# Nanobody mutations against a bacterial MIP18 family-like domain-containing protein

The target was a bacterial MIP18 family-like domain-containing protein.

Target sequence: MDGDVPETGVVARAGNPLQPGTELASKEEIGEALKTVYDPEIPVDIYELGLIYEINIEISGDIKLVMTLTAPGCPVAGILPQQVADAAASVEGTGEIEVTLVWDPPWDTEKMSEDAKLALGMY

Starting nanobody, numbered sequentially rather than by an antibody scheme: EVQLVESGGGLVQPGRSLTLSCAASGSLSNSILVGWYRQAPGKQRELVAAILLRHPEYADSVKGRFTISRDNAKNSIYLQMNSLRPEDTALYYCARRDARDGPKDYWGQGTQVTVSS

Folding the sequences together gives this model.
């Protein structure tokens, strides 16, 4: 059995420490910003594709994002996570952004939103 | 211009198998989605099985019975249909969606599958 599991870990960072006392961005605001990031192969944003597994907002305003990609070994693995980090950092009220790439659970089409499936004609 | 031609339909008894084929006149390498859809009389067209890039998806009603595959070298898409049931009776269409920069949908004319005693 081939145990070729791609590396998991922190792969992108953005943003700066948030000044204490600043109103924190909501998970909802961060999610909307992530909808501006598109998969290079599938013409759907990565949020609707279900590539974002966790959005964790710390008391400091620092954001820890956990995401995956549609296939292991993707040559753009360093590009897409950085775009995600930059998008999150663009939201007012965020601190330092950290994006972790994971491969478990693997992505599949069941992670897609209904809207994403409709946009691709998967109905 | 891309053309899709389905074949392999027919009349079969319940419990039997059929393989549908879809020949594309152009390269499938640009397709983000290839799939099989079906439409029974009086019903809306529905997805049967699709491959999004390399990830297959199946309608719940066919999971475990149907298998979709693609062969880019032959520019062909296949649907293996096992354990056929009367409710699988429908006109089956091959479809593809190309290129993220303005996706285009291409449809075949369909091949009839009838499952009946």
């Amino acid at each position: 059995m081939d145990g070729d599991v791609p590396e998991t870990g922190v792969v992108a960072r953005a943003g700066n420490p948030l000044q204490p006392g600043t109103e924190l961005a909501s998970k909802e605001e961060i999610g909307e910003a992530l909808k501006t990031v598109y998969d290079p192969e599938i013409p759907v944003d990565i949020y609707e594709l279900g590539l974002i597994y966790e959005i964790n907002i710390e008391i400091s305003g620092d954001i820890k994002l956990v995401m995956t990609l549609t296939a292991p070994g993707c040559p753009v693995a360093g590009i897409l996570p950085q775009q995600v980090a930059d998008a999150a950092a663009s939201v007012e009220g965020t601190g330092e952004i950290e994006v972790t790439l994971v491969w478990d659970p693997p992505w599949d089409t069941e992670k897609m939103s209904e809207d994403a499936k409709l946009a691709l004609g998967m109905y | 211009e891309v053309q899709l031609v389905e074949s392999g339909g027919g009349l079969v008894q319940p419990g039997r198998s059929l393989t549908l084929s879809c020949a594309a006149s152009g390269s499938l390498s640009n397709s983000i989605l290839v799939g099989w859809y079906r439409q029974a009389p009086g019903k809306q067209r529905e997805l049967v099985a699709a491959i999004l890039l390399r990830h297959p998806e199946y309608a719940d009603s066919v999971k475990g019975r149907f298998t979709i595959s693609r062969d880019n070298a032959k520019n062909s898409i296949y649907l293996q249909m096992n354990s056929l049931r009367p409710e699988d009776t429908a006109l089956y269409y091959c479809a593809r969606r190309d290129a993220r920069d303005g996706p285009k949908d291409y449809w075949g004319q369909g091949t009839q599958v009838t499952v009946s005693s």

Nothing here was measured in a lab; all structures and binding effects are computational predictions.

## Step 1: H55I, written H55->I

According to the prediction, the H55->I variant bound far worse than the reference, meaning the best design so far, here the starting nanobody. H55, in the binder's CDR2, had hydrogen-bonded to the backbone of target T70 and rested against target W107. With isoleucine, no reliable complex emerged. Its side chain has neither a flat ring nor a hydrogen-bonding group, and either loss could have mattered.

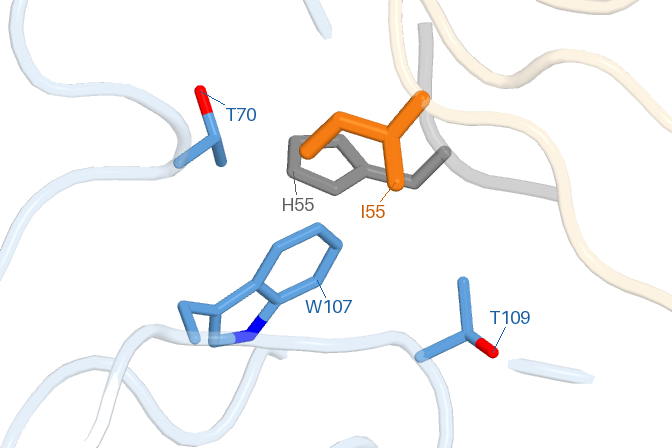
H55->I, with the old side chain in gray, the new one in orange, and target T70, W107 and T109 in blue. Throughout, dashed lines are the polar contacts of just the one model drawn; the discussion ignores those that don't recur across predictions.

## Step 2: L33->Y

In the L33->Y variant, predicted recognition of the target was far poorer. L33, in CDR1, had made a hydrophobic contact with target M122, whereas the tyrosine variant had no convincing placement. A long, rigid aromatic side chain may not have fitted the space leucine occupied.

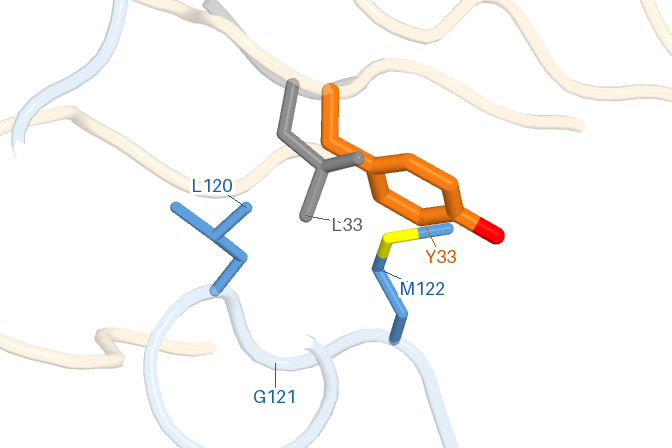
L33->Y beside target L120, G121 and M122.

## Step 3: L53->S

The bottom line on L53->S was much poorer predicted binding. This CDR2 leucine had lain against target loop residues E41 and I42. Serine, being small and polar, probably could not cover that surface, and the variant's position on the target became uncertain.

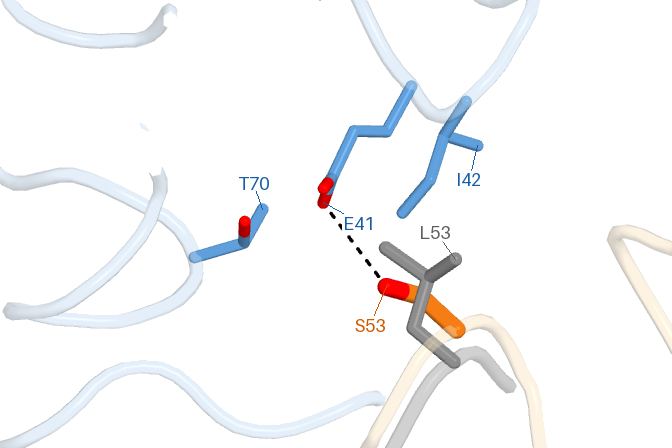
L53->S with target E41, I42 and T70.

## Step 4: L52->E

L52->E came out as a large computed regression from the reference. L52, also in CDR2, had nestled among target I42, T109, M112, L120 and M122. The glutamate variant gave no dependable structure of the complex. Burying a carboxylate in such a mostly nonpolar patch would strip away its water with little compensation, a likely reason for the drop.

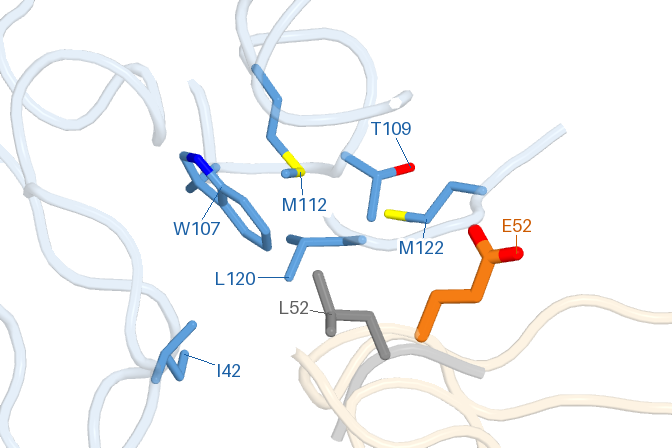
L52->E among target I42, W107, T109, M112, L120 and M122.

## Step 5: H55->M

The H55->M variant was expected to bind far more weakly than the reference. No clear binding mode remained. Methionine is more flexible than isoleucine, but it could not reproduce histidine's hydrogen bond to target T70 or its ring against target W107 either. Hydrophobic bulk alone seemed insufficient here.

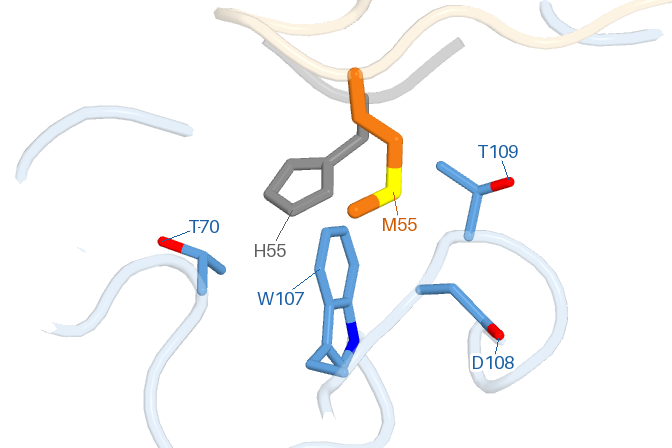
H55->M near target T70, W107, D108 and T109.

## Step 6: R97->M

Predicted affinity following R97->M turned out higher, and this variant became the reference. R97, in CDR3, had hydrogen-bonded to the backbone of target A119 and L120 while leaning on L120. Methionine kept only the nonpolar contact with L120.

Giving up hydrogen bonds can pay when the group making them is costly to pull out of water. That may have been true of the charged arginine beside this hydrophobic stretch of the target.

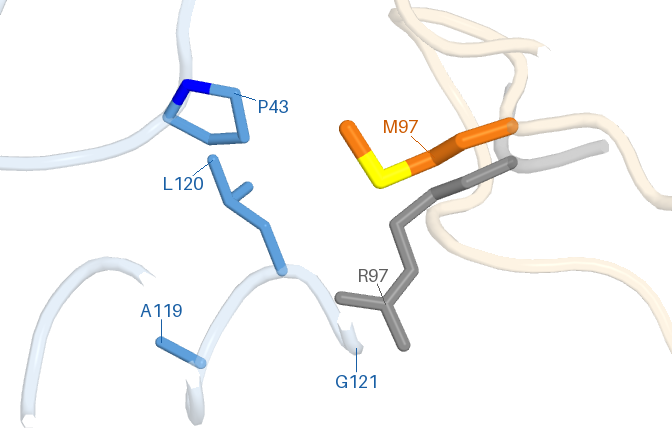
R97->M with target P43, A119, L120 and G121.

## Step 7: L52->V and E57->L

With L52->V and E57->L together, the nanobody was predicted to bind far worse than the reference. E57, in CDR2, had formed a hydrogen bond to target T109 and a salt bridge to target K117, and had pressed against T109 and M122. Leucine could supply neither polar interaction, while valine at 52 had less reach into the hydrophobic patch. The variant could not be placed reliably, and either mutation or both could have been responsible.

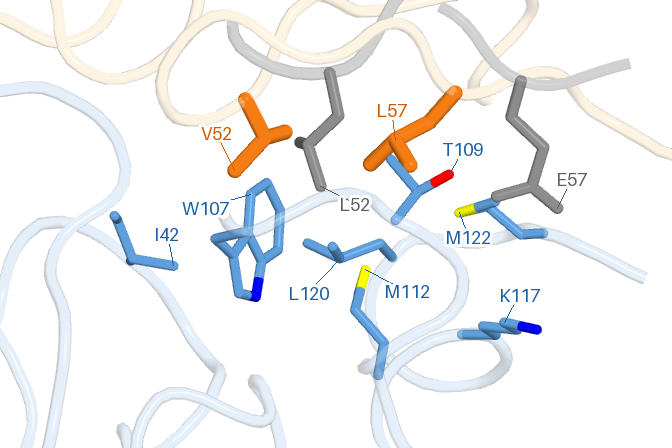
L52->V and E57->L with target I42, T109, M112, K117, L120 and M122.

## Step 8: E57->D

Modelled recognition was better in the E57->D variant, so D57 was carried forward alongside M97. Aspartate kept the hydrogen bond to target T109, the salt bridge to K117 and the packing against T109 and M122. Since the partners were unchanged, the contacts did not explain the gain. Possibly the shorter side chain gave up less freedom of movement to make the same interactions.

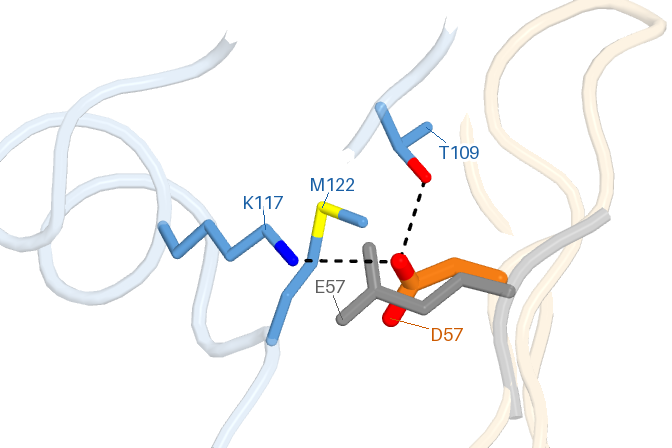
E57->D beside target T109, K117 and M122.

## Step 9: H55->L and D57->E

The verdict on H55->L with D57->E was much poorer computed binding. L55 still touched target W107 but lacked the hydrogen bond to T70. E57 kept its bond to target T109 and its contact with M122, yet lost the K117 salt bridge and sat near the like-charged target E110. Binder framework residue K63 also lost its salt bridge to E110.

Both mutations plausibly contributed, since other nonpolar residues at 55 had fared badly and D57->E undid the previous gain.

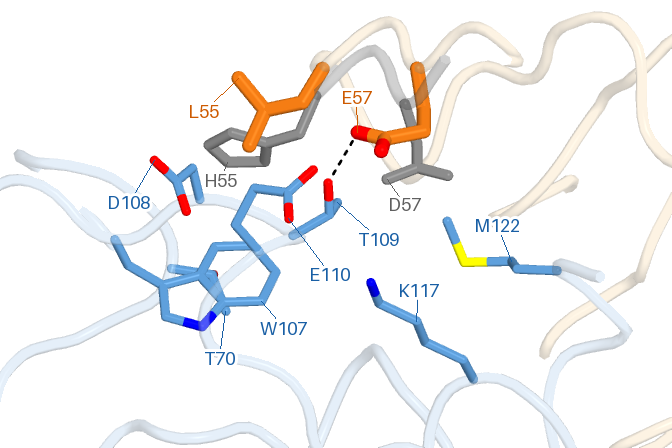
H55->L and D57->E with target T70, W107, T109, E110, K117 and M122.

## Step 10: L53->R and M97->I

L53->R plus M97->I registered as a predicted regression from the reference. Where leucine had simply rested on target E41 and I42, R53 kept the I42 contact, formed salt bridges with target D39 and E41, and hydrogen-bonded to T70. Binder position 97 only grazed target L120 in this comparison, with either side chain, and binder I32 lost its contact with target P43.

The added polar contacts thus did not produce a better design. They may not have repaid the cost of shedding water, although an effect of M97->I could not be separated out.

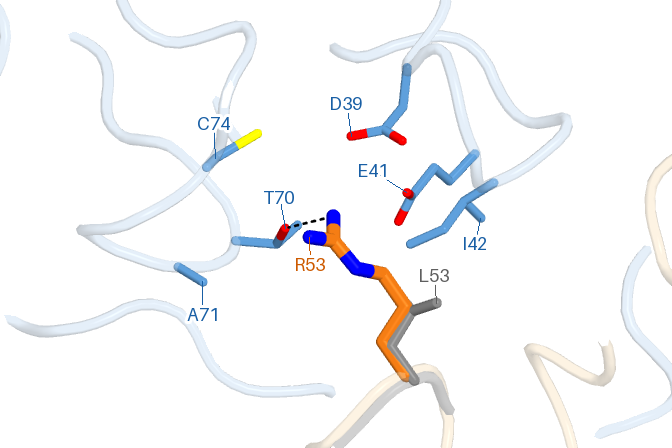
L53->R with target D39, E41, I42, T70, A71 and C74.

## Step 11: I32->Q

Compared with the reference, the I32->Q variant was expected to bind much more weakly. I32, in CDR1, had sat against target P43, and with glutamine no trustworthy arrangement emerged. A polar amide may have suited the nonpolar proline ring poorly, or it may have disturbed the shape of CDR1.

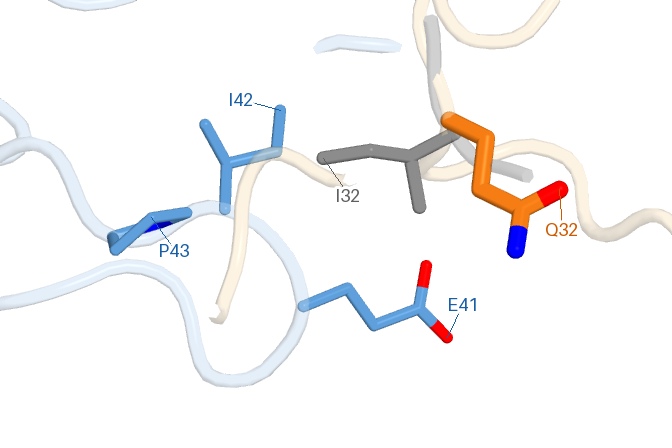
I32->Q near target E41, I42 and P43.

## Step 12: L33->F

Computed affinity after L33->F proved far lower. Binder L33 had contacted target L120 and M122 in the reference, while the phenylalanine variant lacked a well-defined bound position. Taken with L33->Y, this suggested that the trouble lay in the aromatic ring's size or shape, since omitting the hydroxyl brought no rescue.

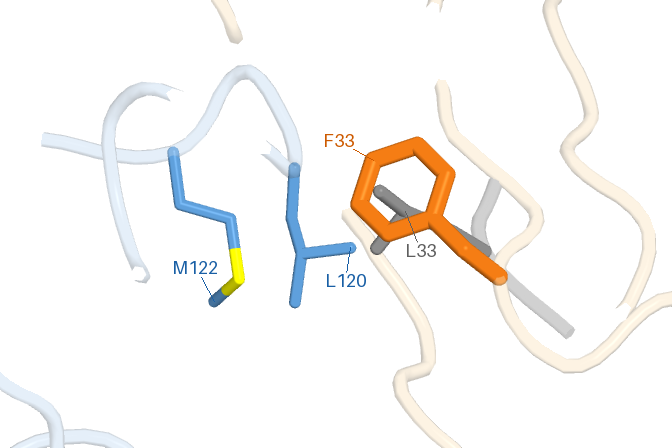
L33->F beside target L120 and M122.

## Step 13: L33->F and L52->W

The prediction had the variant combining L33->F and L52->W binding far worse than the reference. Both leucines had touched target L120, with L33 also reaching M122 and L52 reaching I42, T109 and M112. No credible complex resulted, perhaps because the rings crowded this patch. L33->F had been very damaging alone, so tryptophan's share remained unknown.

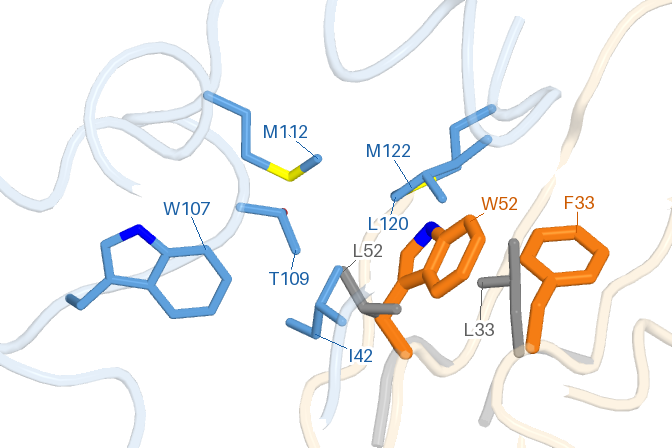
L33->F and L52->W, with the variant laid onto the earlier design's pose, among target I42, W107, T109, M112, L120 and M122.

## Step 14: L52->I and D57->W

In the variant carrying L52->I and D57->W, predicted recognition was far poorer. The complex was too uncertain to read new contacts from. Tryptophan removed the charge that had paired with target K117 and added bulk near T109, while isoleucine shifted the branch point of the side chain in the hydrophobic patch. Neither effect was isolated.

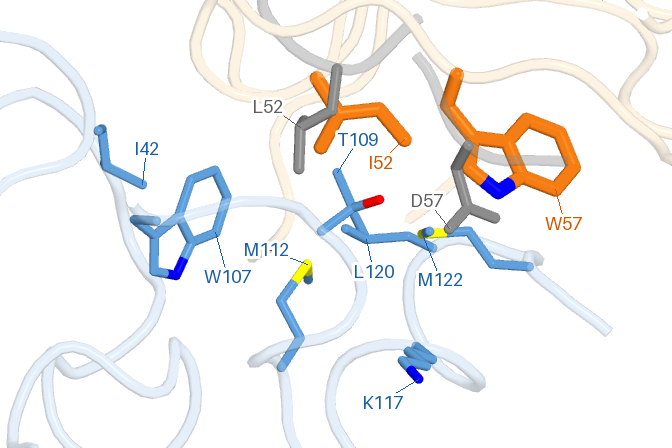
L52->I and D57->W with target I42, T109, M112, K117, L120 and M122.

## Step 15: L52->T

The upshot of L52->T was much poorer modelled binding. Leucine had spanned target I42, T109, M112 and L120, and the threonine variant found no dependable fit. Threonine is uncharged, so charge could not explain every loss at 52. The patch seemed to need leucine's nonpolar reach, and perhaps its particular shape.

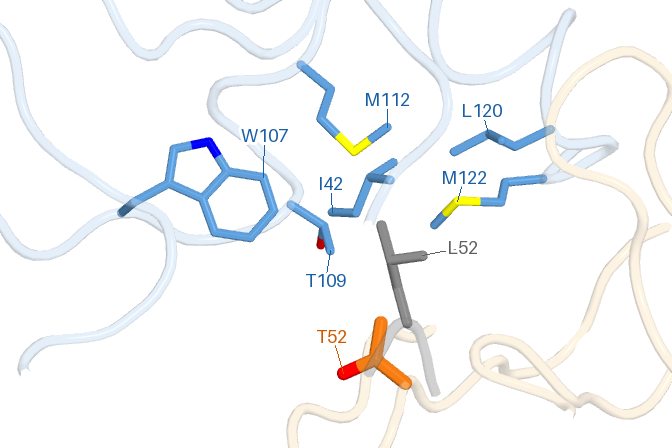
L52->T, with the variant laid onto the earlier design's pose, among target I42, W107, T109, M112, L120 and M122.

## Step 16: A99->P

A99->P amounted to essentially no predicted change from the reference and was not kept. A99, in CDR3, had only brushed target P43, and proline made no consistent contact, which fitted a peripheral position. Binder I32 also lost its contact with P43 at no evident cost, hinting that I32->Q had done more than remove that contact.

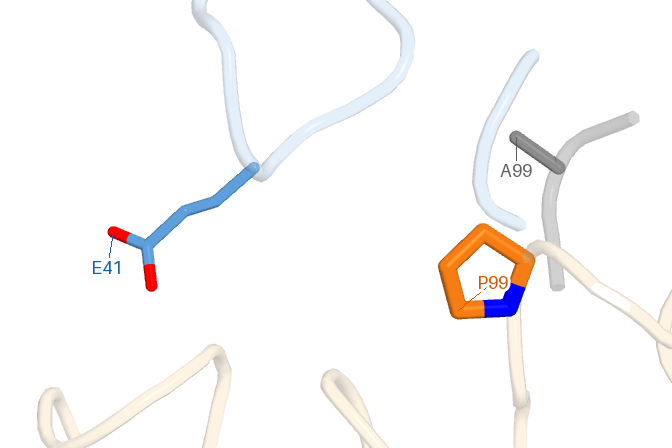
A99->P near target E41, with the old binder laid onto the new pose.

## Step 17: R54->E and D105->L

The variant with R54->E and D105->L was expected to bind more tightly, and it became the reference. R54, in CDR2, had been in marginal contact with target A71, whereas E54 had no regular partner. In CDR3, D105 had made no lasting contact, and L105 just skimmed target G121. The contact between binder I32 and target P43 was lost.

These small changes did not explain the gain. Removing a carboxylate near the target's hydrophobic stretch might have helped, but neither mutation was tested alone.

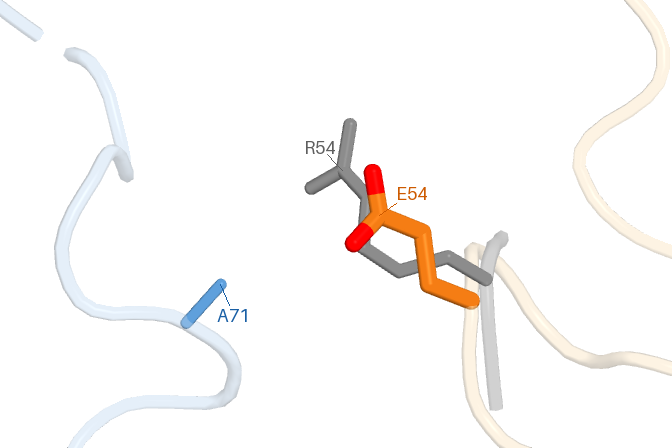
R54->E near target A71.

## Step 18: A99->N

Predicted affinity following A99->N was about unchanged, and the reference kept its alanine. Both side chains made only glancing contact with target E41. As with proline, position 99 seemed too far toward the rim to matter much.

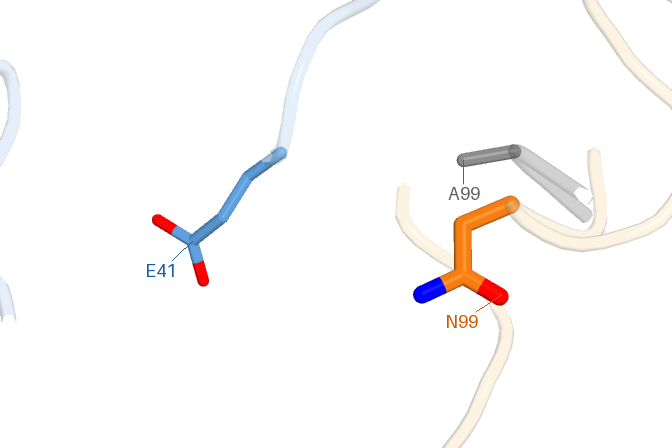
A99->N near target E41.

## The best design and what the target wants

The best design was that of step 17, carrying R54->E, E57->D, R97->M and D105->L. It was predicted to bind far better than the starting nanobody, with a confidently modelled interface.

Final sequence: EVQLVESGGGLVQPGRSLTLSCAASGSLSNSILVGWYRQAPGKQRELVAAILLEHPDYADSVKGRFTISRDNAKNSIYLQMNSLRPEDTALYYCARMDARDGPKLYWGQGTQVTVSS

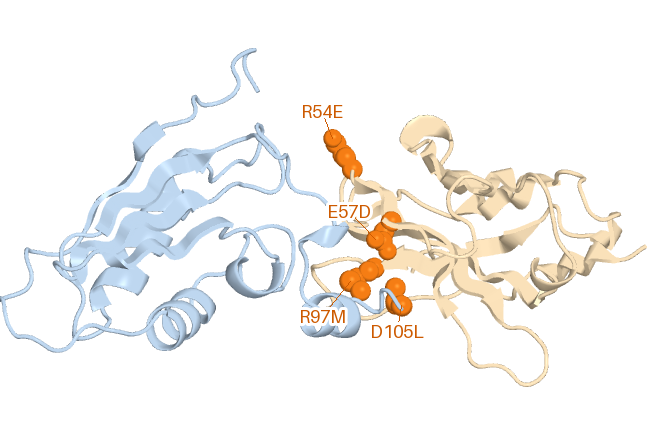
The whole final complex, with the target in pale blue, the binder in pale orange, and side chains that differ from the start as orange spheres.

The predictions favored a hydrophobic center built from binder leucines: L52 among target I42, T109, M112, L120 and M122, L33 on M122, and L53 on E41 and I42. The binder's framework contributed too, although these positions were never varied. Y37 hydrogen-bonded to the backbone of target G121, and L47 lay against M122 and Y123, sharing a backbone hydrogen bond with the latter.

Around that center, they favored histidine at 55 for target T70 and W107, aspartate over glutamate at 57 for target T109 and K117, and methionine over arginine at 97 beside target L120. E54 and L105 were favored as a pair, and position 99 tolerated both replacements tried.

The predictions argued against aromatic rings at 33, polar or charged residues at 52, serine at 53, glutamine at 32 and nonpolar replacements for H55. Hydrophobic residues at 57, other nonpolar shapes at 52 and arginine at 53 also fared poorly, though only in combination with other mutations. Overall, a close nonpolar fit with a few well-placed polar groups appeared to matter more than additional hydrogen bonds or salt bridges.